Sequence changes in a nanobody against a MIP18 family-like domain

A tryptophan on a helix is the most distinctive feature of the site considered here, which lies on a MIP18 family-like domain-containing protein. The sequence used may be only one domain of that protein. The binder is a nanobody, a single antibody domain that reaches its target mainly through three loops, CDR1, CDR2 and CDR3.

Target sequence: MAKVTKEQVYDAIRTVIDPEVGFNLVDLGLIYDVDIDEENNVHVKMTLSTRGCPLHQMMQQWVKEAVEKIPGVKDVTVEIVWDPPWNISMASDVVKKALGAQ

Starting nanobody sequence: QVQLQESGGGLVQAGGSLRLSCAASGTLDDFKFTGWYRQAPGKEREFVATIFDDGSTHYADSVKGRFTISRDNAKNTVYLQMNSLKPEDTAVYYCAVVLKEDRSTMYWGQGTQVTVSS

Computed backbone of the complex, before any changes:
Amino acid sequence: MAKVTKEQVYDAIRTVIDPEVGFNLVDLGLIYDVDIDEENNVHVKMTLSTRGCPLHQMMQQWVKEAVEKIPGVKDVTVEIVWDPPWNISMASDVVKKALGAQ
Amino acid sequence: QVQLQESGGGLVQAGGSLRLSCAASGTLDDFKFTGWYRQAPGKEREFVATIFDDGSTHYADSVKGRFTISRDNAKNTVYLQMNSLKPEDTAVYYCAVVLKEDRSTMYWGQGTQVTVSS
């Protein structure tokens, strides 16, 4: 199998919409890092807009499932990280306009 | 392609109740989640409630304990029961869905007006 690329991983995660905000996790700026080793094991570091979000386990699982569909991907881990704290300036221009952060 | 039709809006006095319906073309089994959202004039759209394909629900803090989202798979309809309505709940209410097979797109209904008079 060909080496999985970061672009493929980010594109897969764009299929995961946060139900509270109605935008995908990449456009929200919630994906902090993607690491892919030589065997196509994928490690995603993501954050949440609030620390007590009850949906975090569900969204972690949705990210894992989306990345697992990429041909050639082996193990997928999704880690919640809190540093730096998320803020709306990390989101894309489309999200910032929609949420009034202009 | 998904078609959604909201109904059940109207004028109600504060403290009253309304039930909104979101009728969908096709089957609710195709949806990853269905959400209710609202937008008052001059304000940003805000989240109200979501029901997921496994039946779990999530609510905005402002409506917890007053609103209940539910579904009837036989009728392909999602409901929002709104109790103890306040003037602050006045808005156009939209339902929206994300499909299991194409989770990248959110499909929106046309909206139904809810007006809560003091």
């Amino acid at each position: 199998m060909a080496k999985v690329t970061k672009e493929q991983v980010y594109d897969a995660i764009r299929t995961v919409i946060d139900p509270e905000v109605g935008f995908n996790l990449v456009d929200l700026g919630l994906i902090y890092d993607v690491d892919i080793d030589e065997e196509n094991n994928v490690h995603v570091k993501m954050t949440l807009s609030t620390r007590g979000c009850p949906l975090h386990q569900m969204m972690q699982q949705w990210v894992k499932e989306a990345v697992e569909k990429i041909p050639g991907v082996k193990d997928v881990t999704v880690e919640i990280v809190w540093d730096p704290p998320w803020n709306i300036s990390m989101a894309s221009d489309v999200v910032k306009k929609a949420l009034g952060a202009q | 392609q998904v078609q959604l039709q909201e109904s059940g809006g109207g004028l109600v006095q504060a403290g009253g109740s309304l039930r909104l319906s979101c009728a969908a073309s096709g089957t609710l089994d195709d949806f990853k989640f269905t959400g209710w959202y609202r937008q008052a004039p001059g304000k940003e759209r805000e989240f109200v409630a979501t029901i997921f394909d496994d039946g779990s629900t999530h609510y905005a803090d402002s409506v917890k304990g007053r609103f209940t989202i539910s579904r009837d798979n036989a009728k392909n309809t999602v409901y929002l029961q709104m109790n103890s309505l306040k003037p602050e709940d006045t808005a156009v209410y939209y339902c929206a869905v994300v499909l299991k097979e194409d989770r990248s797109t959110m499909y929106w209904g046309q909206g139904t007006q809810v007006t809560v008079s003091s």

The tryptophan is Trp62 of the target. Leu55 and Met58, also on helices, lie near it, and Ile17 and Pro19 on a neighbouring loop extend the greasy surface. Polar groups frame this patch: Thr15 and Arg14 on one helix, and Glu20 on the loop. In the starting model, the nanobody's Phe52 (CDR2) covers Pro19, Leu55, Met58 and Trp62, while its Phe33 (CDR1) rests against Ile17, Pro19 and Trp62. Lys32 (CDR1) also lies on Trp62. His58 (CDR2) hydrogen-bonds to Glu20, and in CDR3 Ser104 meets Thr15 and Met106 meets Ile17 and Gly22. Three framework residues contribute as well: the side chain of Tyr37 hydrogen-bonds to the backbone of Pro19, Phe47 touches Glu20, and Glu44 touches Leu99.

All structures are modelled, and the effect of each change is inferred from a structure prediction model's view of the interface; nothing was measured. Each design below alters the running best, which at first is the starting nanobody.

The first design combines F52N in CDR2 with S104Y in CDR3. Computed binding goes down sharply, and the running best stays as it is. Phe52 had covered the patch around Trp62, and Ser104 had rested on Thr15; with both replaced, the model finds no dependable placement for the nanobody. Asparagine is smaller and polar, so it probably suits the greasy patch poorly, but the bulky tyrosine arrived with it and the blame cannot be divided.

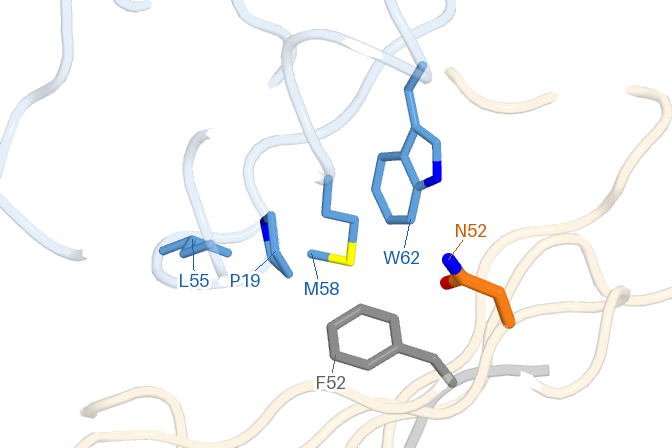
F52N, with target residues Pro19, Leu55, Met58 and Trp62; the old side chain is gray, the new one orange and the target's residues blue. In every panel, a dashed line is a polar contact in that particular model; the discussion ignores those that don't recur across predictions.

The next design pairs T34I in CDR1 with S104G in CDR3. The modelled interface improves, and this design becomes the running best. Residue 34 has no steady contact with the target either before or after the change. Glycine at 104 has no side chain, and only a light touch on Thr15 and Ile17 remains where serine had rested on Thr15. The contacts therefore do not explain the gain, and the pair leaves open which change is responsible.

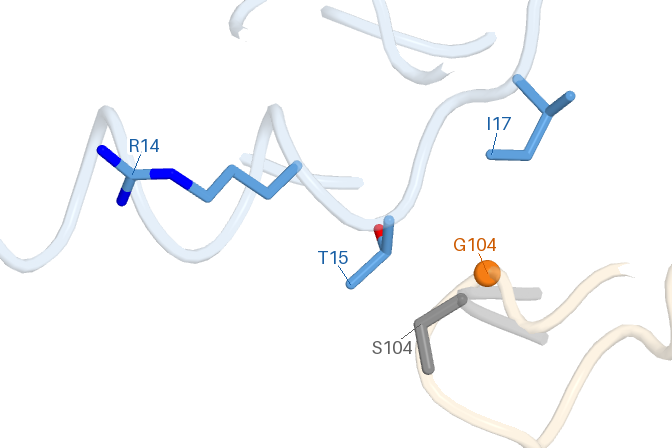
S104G, with target residues Arg14, Thr15 and Ile17.

F33L in CDR1 and M106D in CDR3 are then made together. The predicted effect is strongly negative, and the two changes are dropped. Phe33 had lain across Ile17, Pro19 and Trp62, and Met106 had sat against Gly22; the new model gives no trustworthy arrangement for either replacement. Aspartate brings a negative charge to a spot where an uncharged side chain had been, a likely cost, though the loss of the aromatic ring at 33 may matter as much.

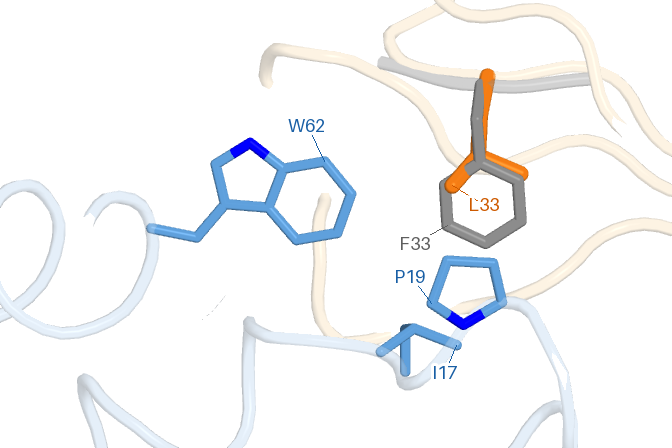
F33L, laid onto the earlier design's pose, with target residues Ile17, Pro19 and Trp62.

A single change, F33Q, tests the same CDR1 position alone. It is expected to hurt badly, and the running best is kept. The phenylalanine's contacts with Ile17, Pro19 and Trp62 are no longer reliably modelled. Here the loss belongs to one residue: glutamine is polar and lacks an aromatic ring, which probably makes it a poor match for these largely nonpolar neighbours.

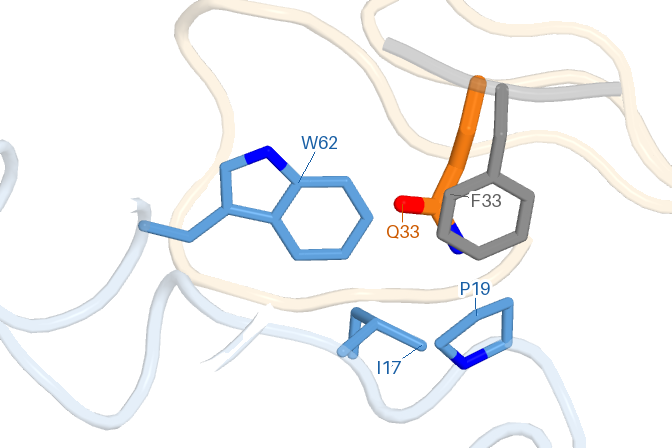
F33Q, with target residues Ile17, Pro19 and Trp62.

F33L returns, this time beside H58D in CDR2. Computed binding falls a long way, so neither change is carried forward. His58 had hydrogen-bonded to Glu20 and rested against Glu20, Pro54 and Leu55, and the model no longer places the complex with any certainty. Aspartate and Glu20 are both negatively charged, so repulsion is a plausible part of the loss, but leucine at 33 could account for some or all of it.

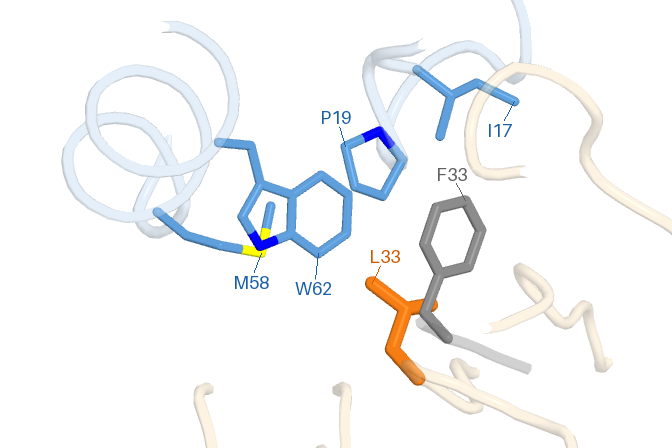
F33L, with target residues Ile17, Pro19, Met58 and Trp62.

In the following design, F33T in CDR1 is joined by T50D in CDR2. The modelled interface deteriorates severely, and the running best does not change. Phe33 had its usual three neighbours, whereas Thr50 had only grazed Pro19. With both altered, the predicted placement becomes unreliable. Threonine is much smaller than phenylalanine and partly polar, so it probably covers the greasy surface less well; the charge added at 50 may also contribute.

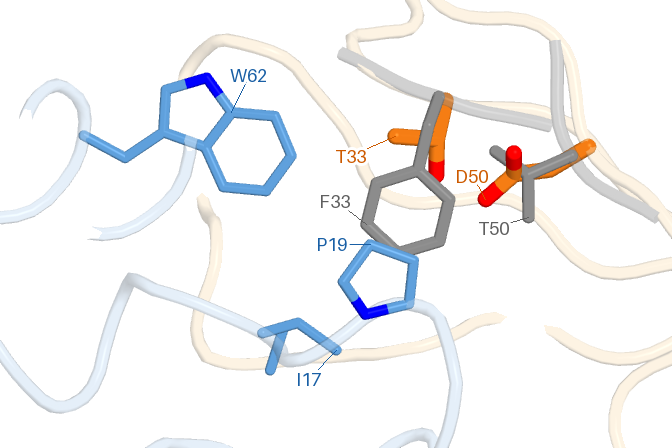
F33T and T50D, laid onto the earlier design's pose, with target residues Ile17, Pro19 and Trp62.

F52W exchanges one aromatic residue for a larger one in CDR2. The predicted effect is negative and large, and Phe52 is retained. Phenylalanine had been in contact with Pro19, Leu55, Met58 and Trp62, but the tryptophan version yields no firm model of the complex. Since both side chains are aromatic and largely nonpolar, the extra bulk is the likelier problem.

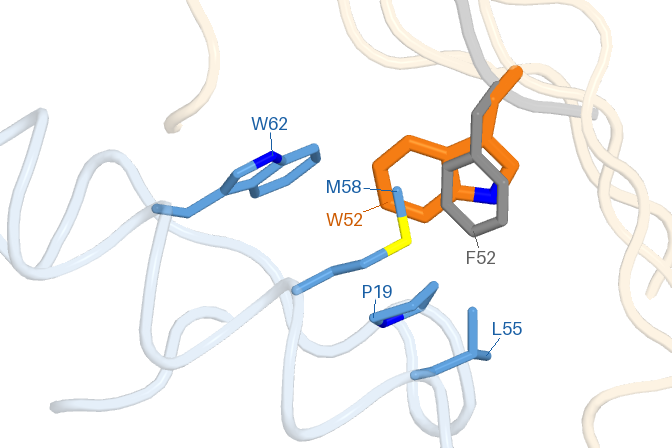
F52W, with target residues Pro19, Leu55, Met58 and Trp62.

The same F52W is next combined with S56G, also in CDR2. Computed binding again goes down by a wide margin, leaving the running best in place. Ser56 had made only slight contact with Met58, so glycine removes little there, and the placement is once more uncertain. The tryptophan already fared this badly alone; the glycine does not rescue it, and its own effect cannot be read from the pair.

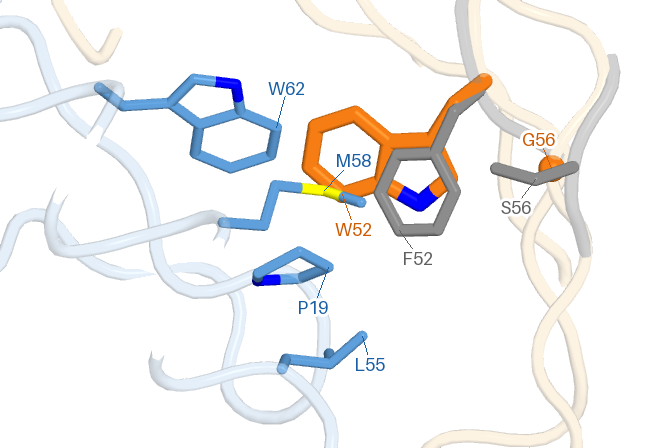
F52W and S56G, laid onto the earlier design's pose, with target residues Pro19, Leu55, Met58 and Trp62.

G104F puts a large aromatic side chain on CDR3. It is expected to hurt, and heavily, so glycine stays. The model does show new contacts: Phe104 lies against Arg14 and Thr15, and the nanobody's Arg103 now rests on Thr15 too. More contact has not meant a better prediction. A bulky nonpolar ring beside a charged and a polar residue is probably a poor match, whereas glycine had touched Thr15 and Ile17 only lightly.

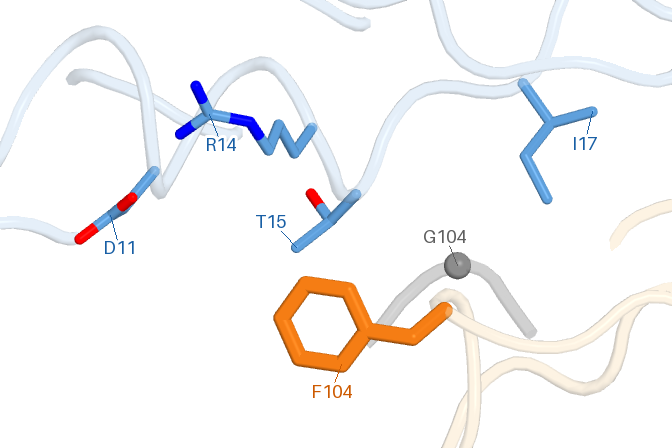
G104F, with target residues Asp11, Arg14, Thr15 and Ile17.

With F52I, CDR2 keeps a nonpolar side chain but loses the ring. The modelled interface deteriorates, clearly though less drastically than with tryptophan, and the change is not kept. Isoleucine still meets Leu55, Met58 and Trp62 but no longer Pro19. His58 loses both its hydrogen bond to Glu20 and its packing there, while Arg103 gains contact with Thr15. The smaller side chain probably fills the patch less completely.

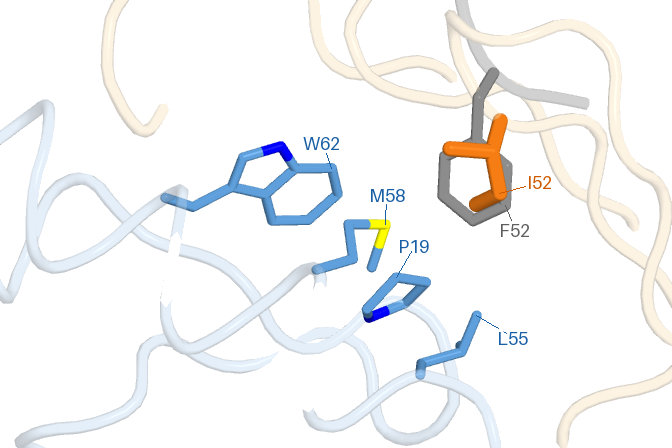
F52I, with target residues Pro19, Leu55, Met58 and Trp62.

F52E places a negative charge at the same point. Computed binding drops steeply, and phenylalanine remains. The whole pose shifts, and Glu52 keeps only Met58 of the four earlier neighbours. Phe33 gains Met58 but loses Ile17, Tyr37 and Phe47 find new contacts on Pro19 and Pro54, and the contacts of Glu44 with Leu99 and the hydrogen bond from His58 to Glu20 disappear. A charged side chain is presumably ill suited to a greasy surface.

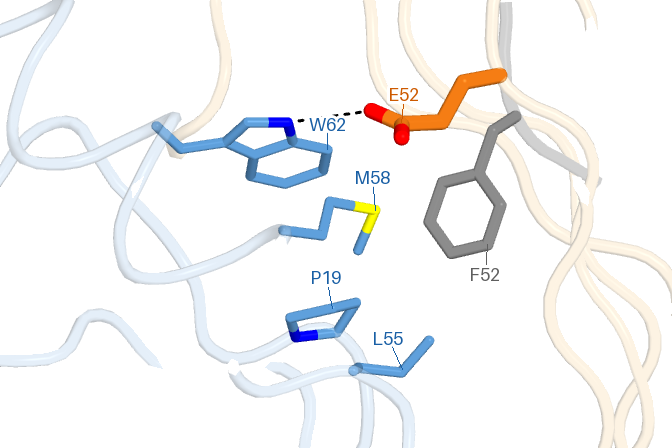
F52E, with target residues Pro19, Leu55, Met58 and Trp62.

R103P acts on CDR3, next to Gly104. The predicted effect is positive, and this design becomes the running best, carrying T34I, S104G and R103P. Arg103 had only brushed Thr15; Pro103 touches Thr15 and Ile17 just as lightly, and Met106 regains its contact with Ile17. In the starting model the arginine lies close to Lys69 of the target, so removing one of two like charges may help.

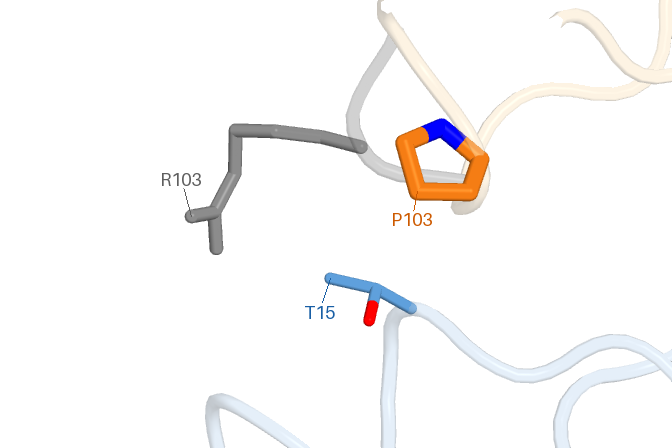
R103P, with the old binder laid onto the new pose and target residue Thr15.

K32A in CDR1 is made together with V98A in CDR3. Computed binding falls far below that of the running best, which stands. Lys32 had lain against Trp62 and Val98 against Ile17; neither contact survives in a model that can be trusted. Alanine is shorter than both residues it replaces, so reach is probably lost at two places, and the two losses cannot be weighed separately.

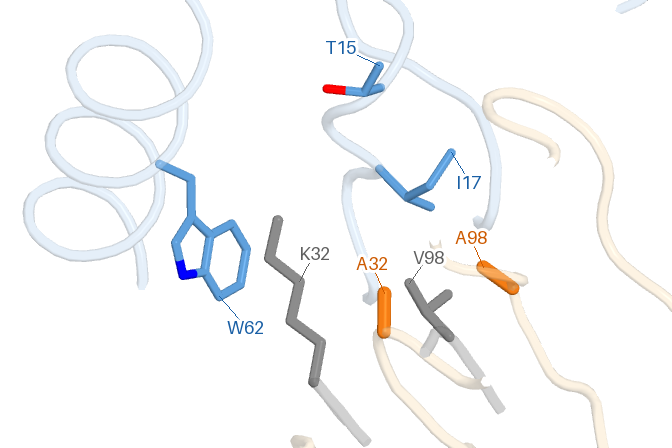
K32A and V98A, with target residues Thr15, Ile17 and Trp62.

K32I in CDR1 and G104T in CDR3 form the next pair. The pair is expected to hurt a great deal, and it is set aside. Ile32 still rests on Trp62, and Thr104 makes a fuller contact with Thr15 than glycine did, yet Phe33 loses its hold on Trp62. That loss may explain part of the decline, but the model does not show which change causes it.

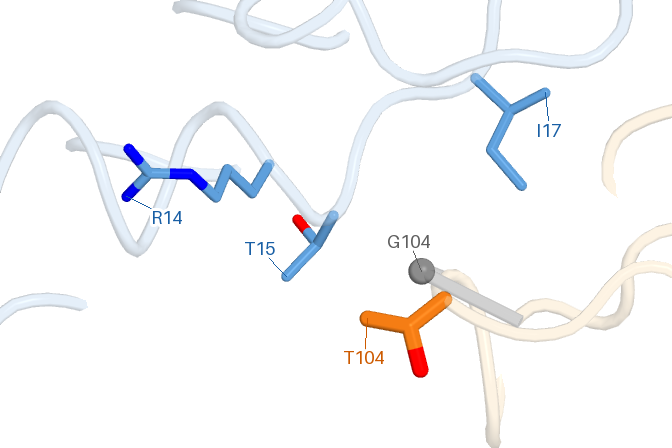
G104T, with target residues Arg14, Thr15 and Ile17.

K32L examines the CDR1 lysine without a partner. The modelled interface deteriorates, by a plain but not extreme amount, and lysine is kept. Lys32 had been in contact with Trp62, whereas Leu32 has no lasting contact with the target. Leucine is nonpolar but shorter and uncharged, and the lost contact with Trp62 is the most likely reason for the decline.

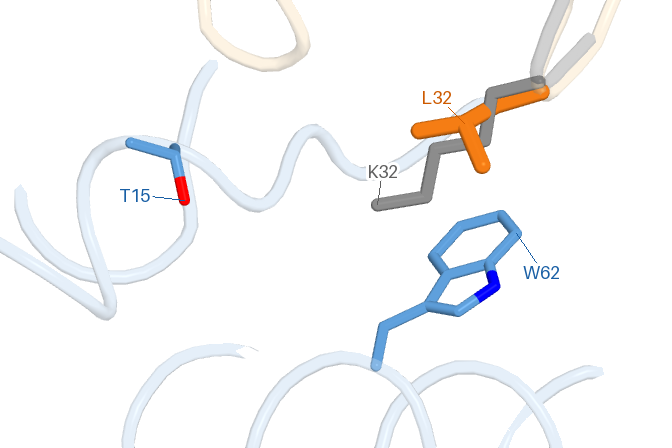
K32L, with target residues Thr15 and Trp62.

P103V revisits the position beside Gly104. The predicted effect is strongly negative, and proline remains. Val103 makes firmer contact with Thr15 than proline had, and the backbone of Gly104 gains a hydrogen bond with the backbone of Thr15. The contacts thus point the opposite way from the outcome. Valine is uncharged like proline, so lacking arginine's charge is not enough here; proline's stiffer backbone may matter.

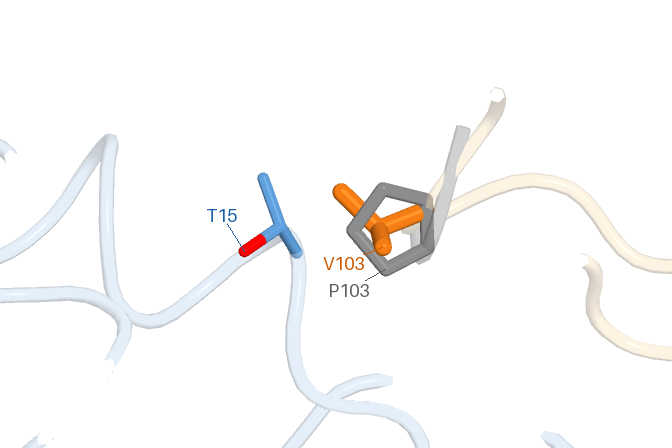
P103V, with target residue Thr15.

T105R adds a long, positively charged side chain to CDR3. Computed binding is essentially unchanged, so the running best is left as it was. Both Thr105 and Arg105 only skim Ile17. With so little contact before or after, the position probably matters little to the modelled interface.

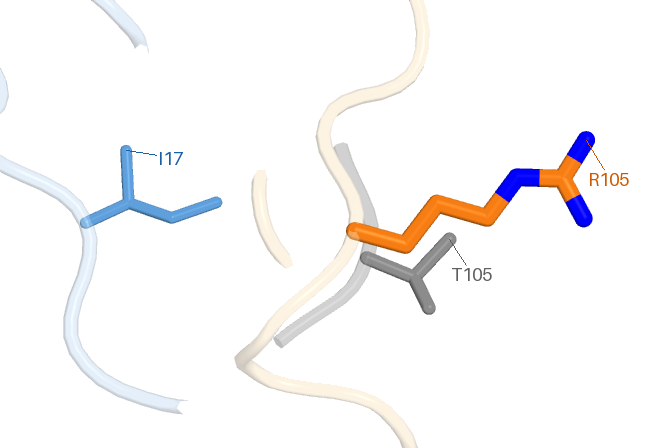
T105R, with target residue Ile17.

F33N in CDR1 comes with M106L in CDR3. The modelled interface deteriorates greatly, and both original residues stay. Phe33 had covered Ile17, Pro19 and Trp62, and Met106 had rested on Ile17 and Gly22, but the altered complex has no settled placement. Asparagine is small and polar, which probably weakens the fit to the greasy surface; leucine is nonpolar like methionine, and its share in the loss is unknown.

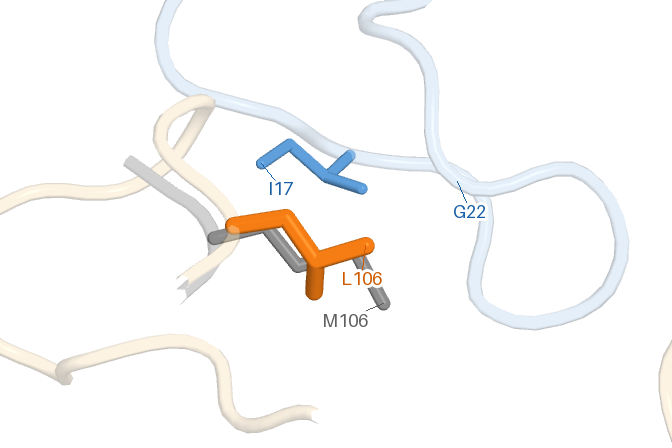
M106L, laid onto the earlier design's pose, with target residues Ile17 and Gly22.

F33Y in CDR1 and F52L in CDR2 alter both central phenylalanines at once. Computed binding goes down by a large amount, and the running best is unchanged. Between them the two rings had covered Ile17, Pro19, Leu55, Met58 and Trp62, and the new model does not place the replacements securely. Tyrosine keeps a ring but adds a polar hydroxyl, while leucine keeps the greasy character without the ring; either could be at fault.

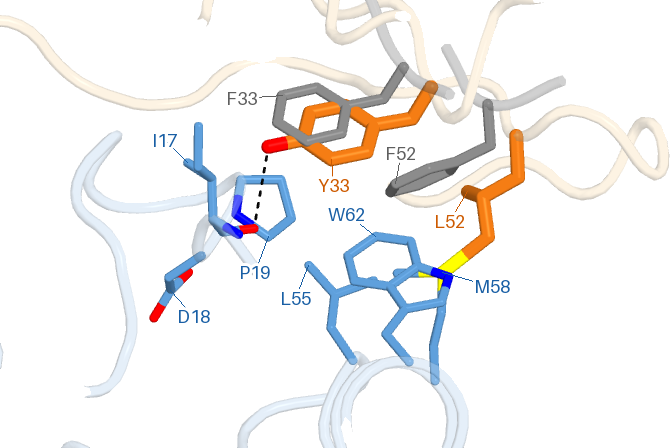
F33Y and F52L, with target residues Ile17, Asp18, Pro19, Leu55, Met58 and Trp62.

The overall best is therefore the starting nanobody with T34I, S104G and R103P, and it is predicted to be far better than the start. Its modelled interface is confident and keeps the contacts of both phenylalanines, Lys32, His58, Met106 and the framework residues.

Final nanobody sequence: QVQLQESGGGLVQAGGSLRLSCAASGTLDDFKFIGWYRQAPGKEREFVATIFDDGSTHYADSVKGRFTISRDNAKNTVYLQMNSLKPEDTAVYYCAVVLKEDPGTMYWGQGTQVTVSS

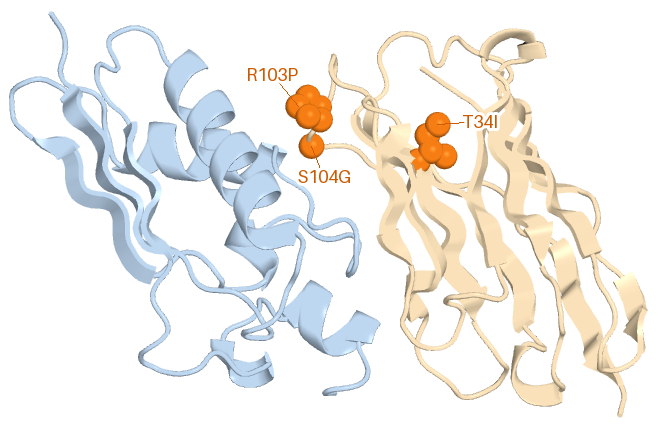
The whole final complex, with the target in pale blue, the binder in pale orange and the side chains that differ from the start as orange spheres.

What this target wants, as far as the predictions show, is above all a snug nonpolar cover for Trp62 and its neighbours. At position 52 of the binder they favor phenylalanine: tryptophan, isoleucine and glutamate each do worse alone, which argues for an aromatic ring of moderate size and against both excess bulk and charge. At position 33 they also favor phenylalanine. Glutamine fails there by itself, while leucine, threonine, asparagine and tyrosine fail only in company, so the case against those four is weaker.

Lysine at 32 is favored over leucine for its contact with Trp62; alanine and isoleucine were tried only in losing pairs. His58 suits acidic Glu20, and placing another acid opposite it looks unwise, though aspartate was never tested alone. Val98 and Met106 meet the loop around Ile17 and are best left nonpolar, again on the evidence of pairs only. Tyr37, Glu44 and Phe47 keep their contacts in the final model but were never varied.

Near Thr15 the predictions favor a slim CDR3. Glycine at 104 is preferred to phenylalanine, and proline at 103 to arginine or valine, even where the alternatives make more contact. Position 105 accepts threonine or arginine about equally. The separate merits of T34I and S104G remain unresolved, since they entered together. For a new binder, the predictions favor keeping the two phenylalanines and the lysine, avoiding charge or poor fit against the greasy patch, and not taking added contact near Thr15 as a sign of improvement.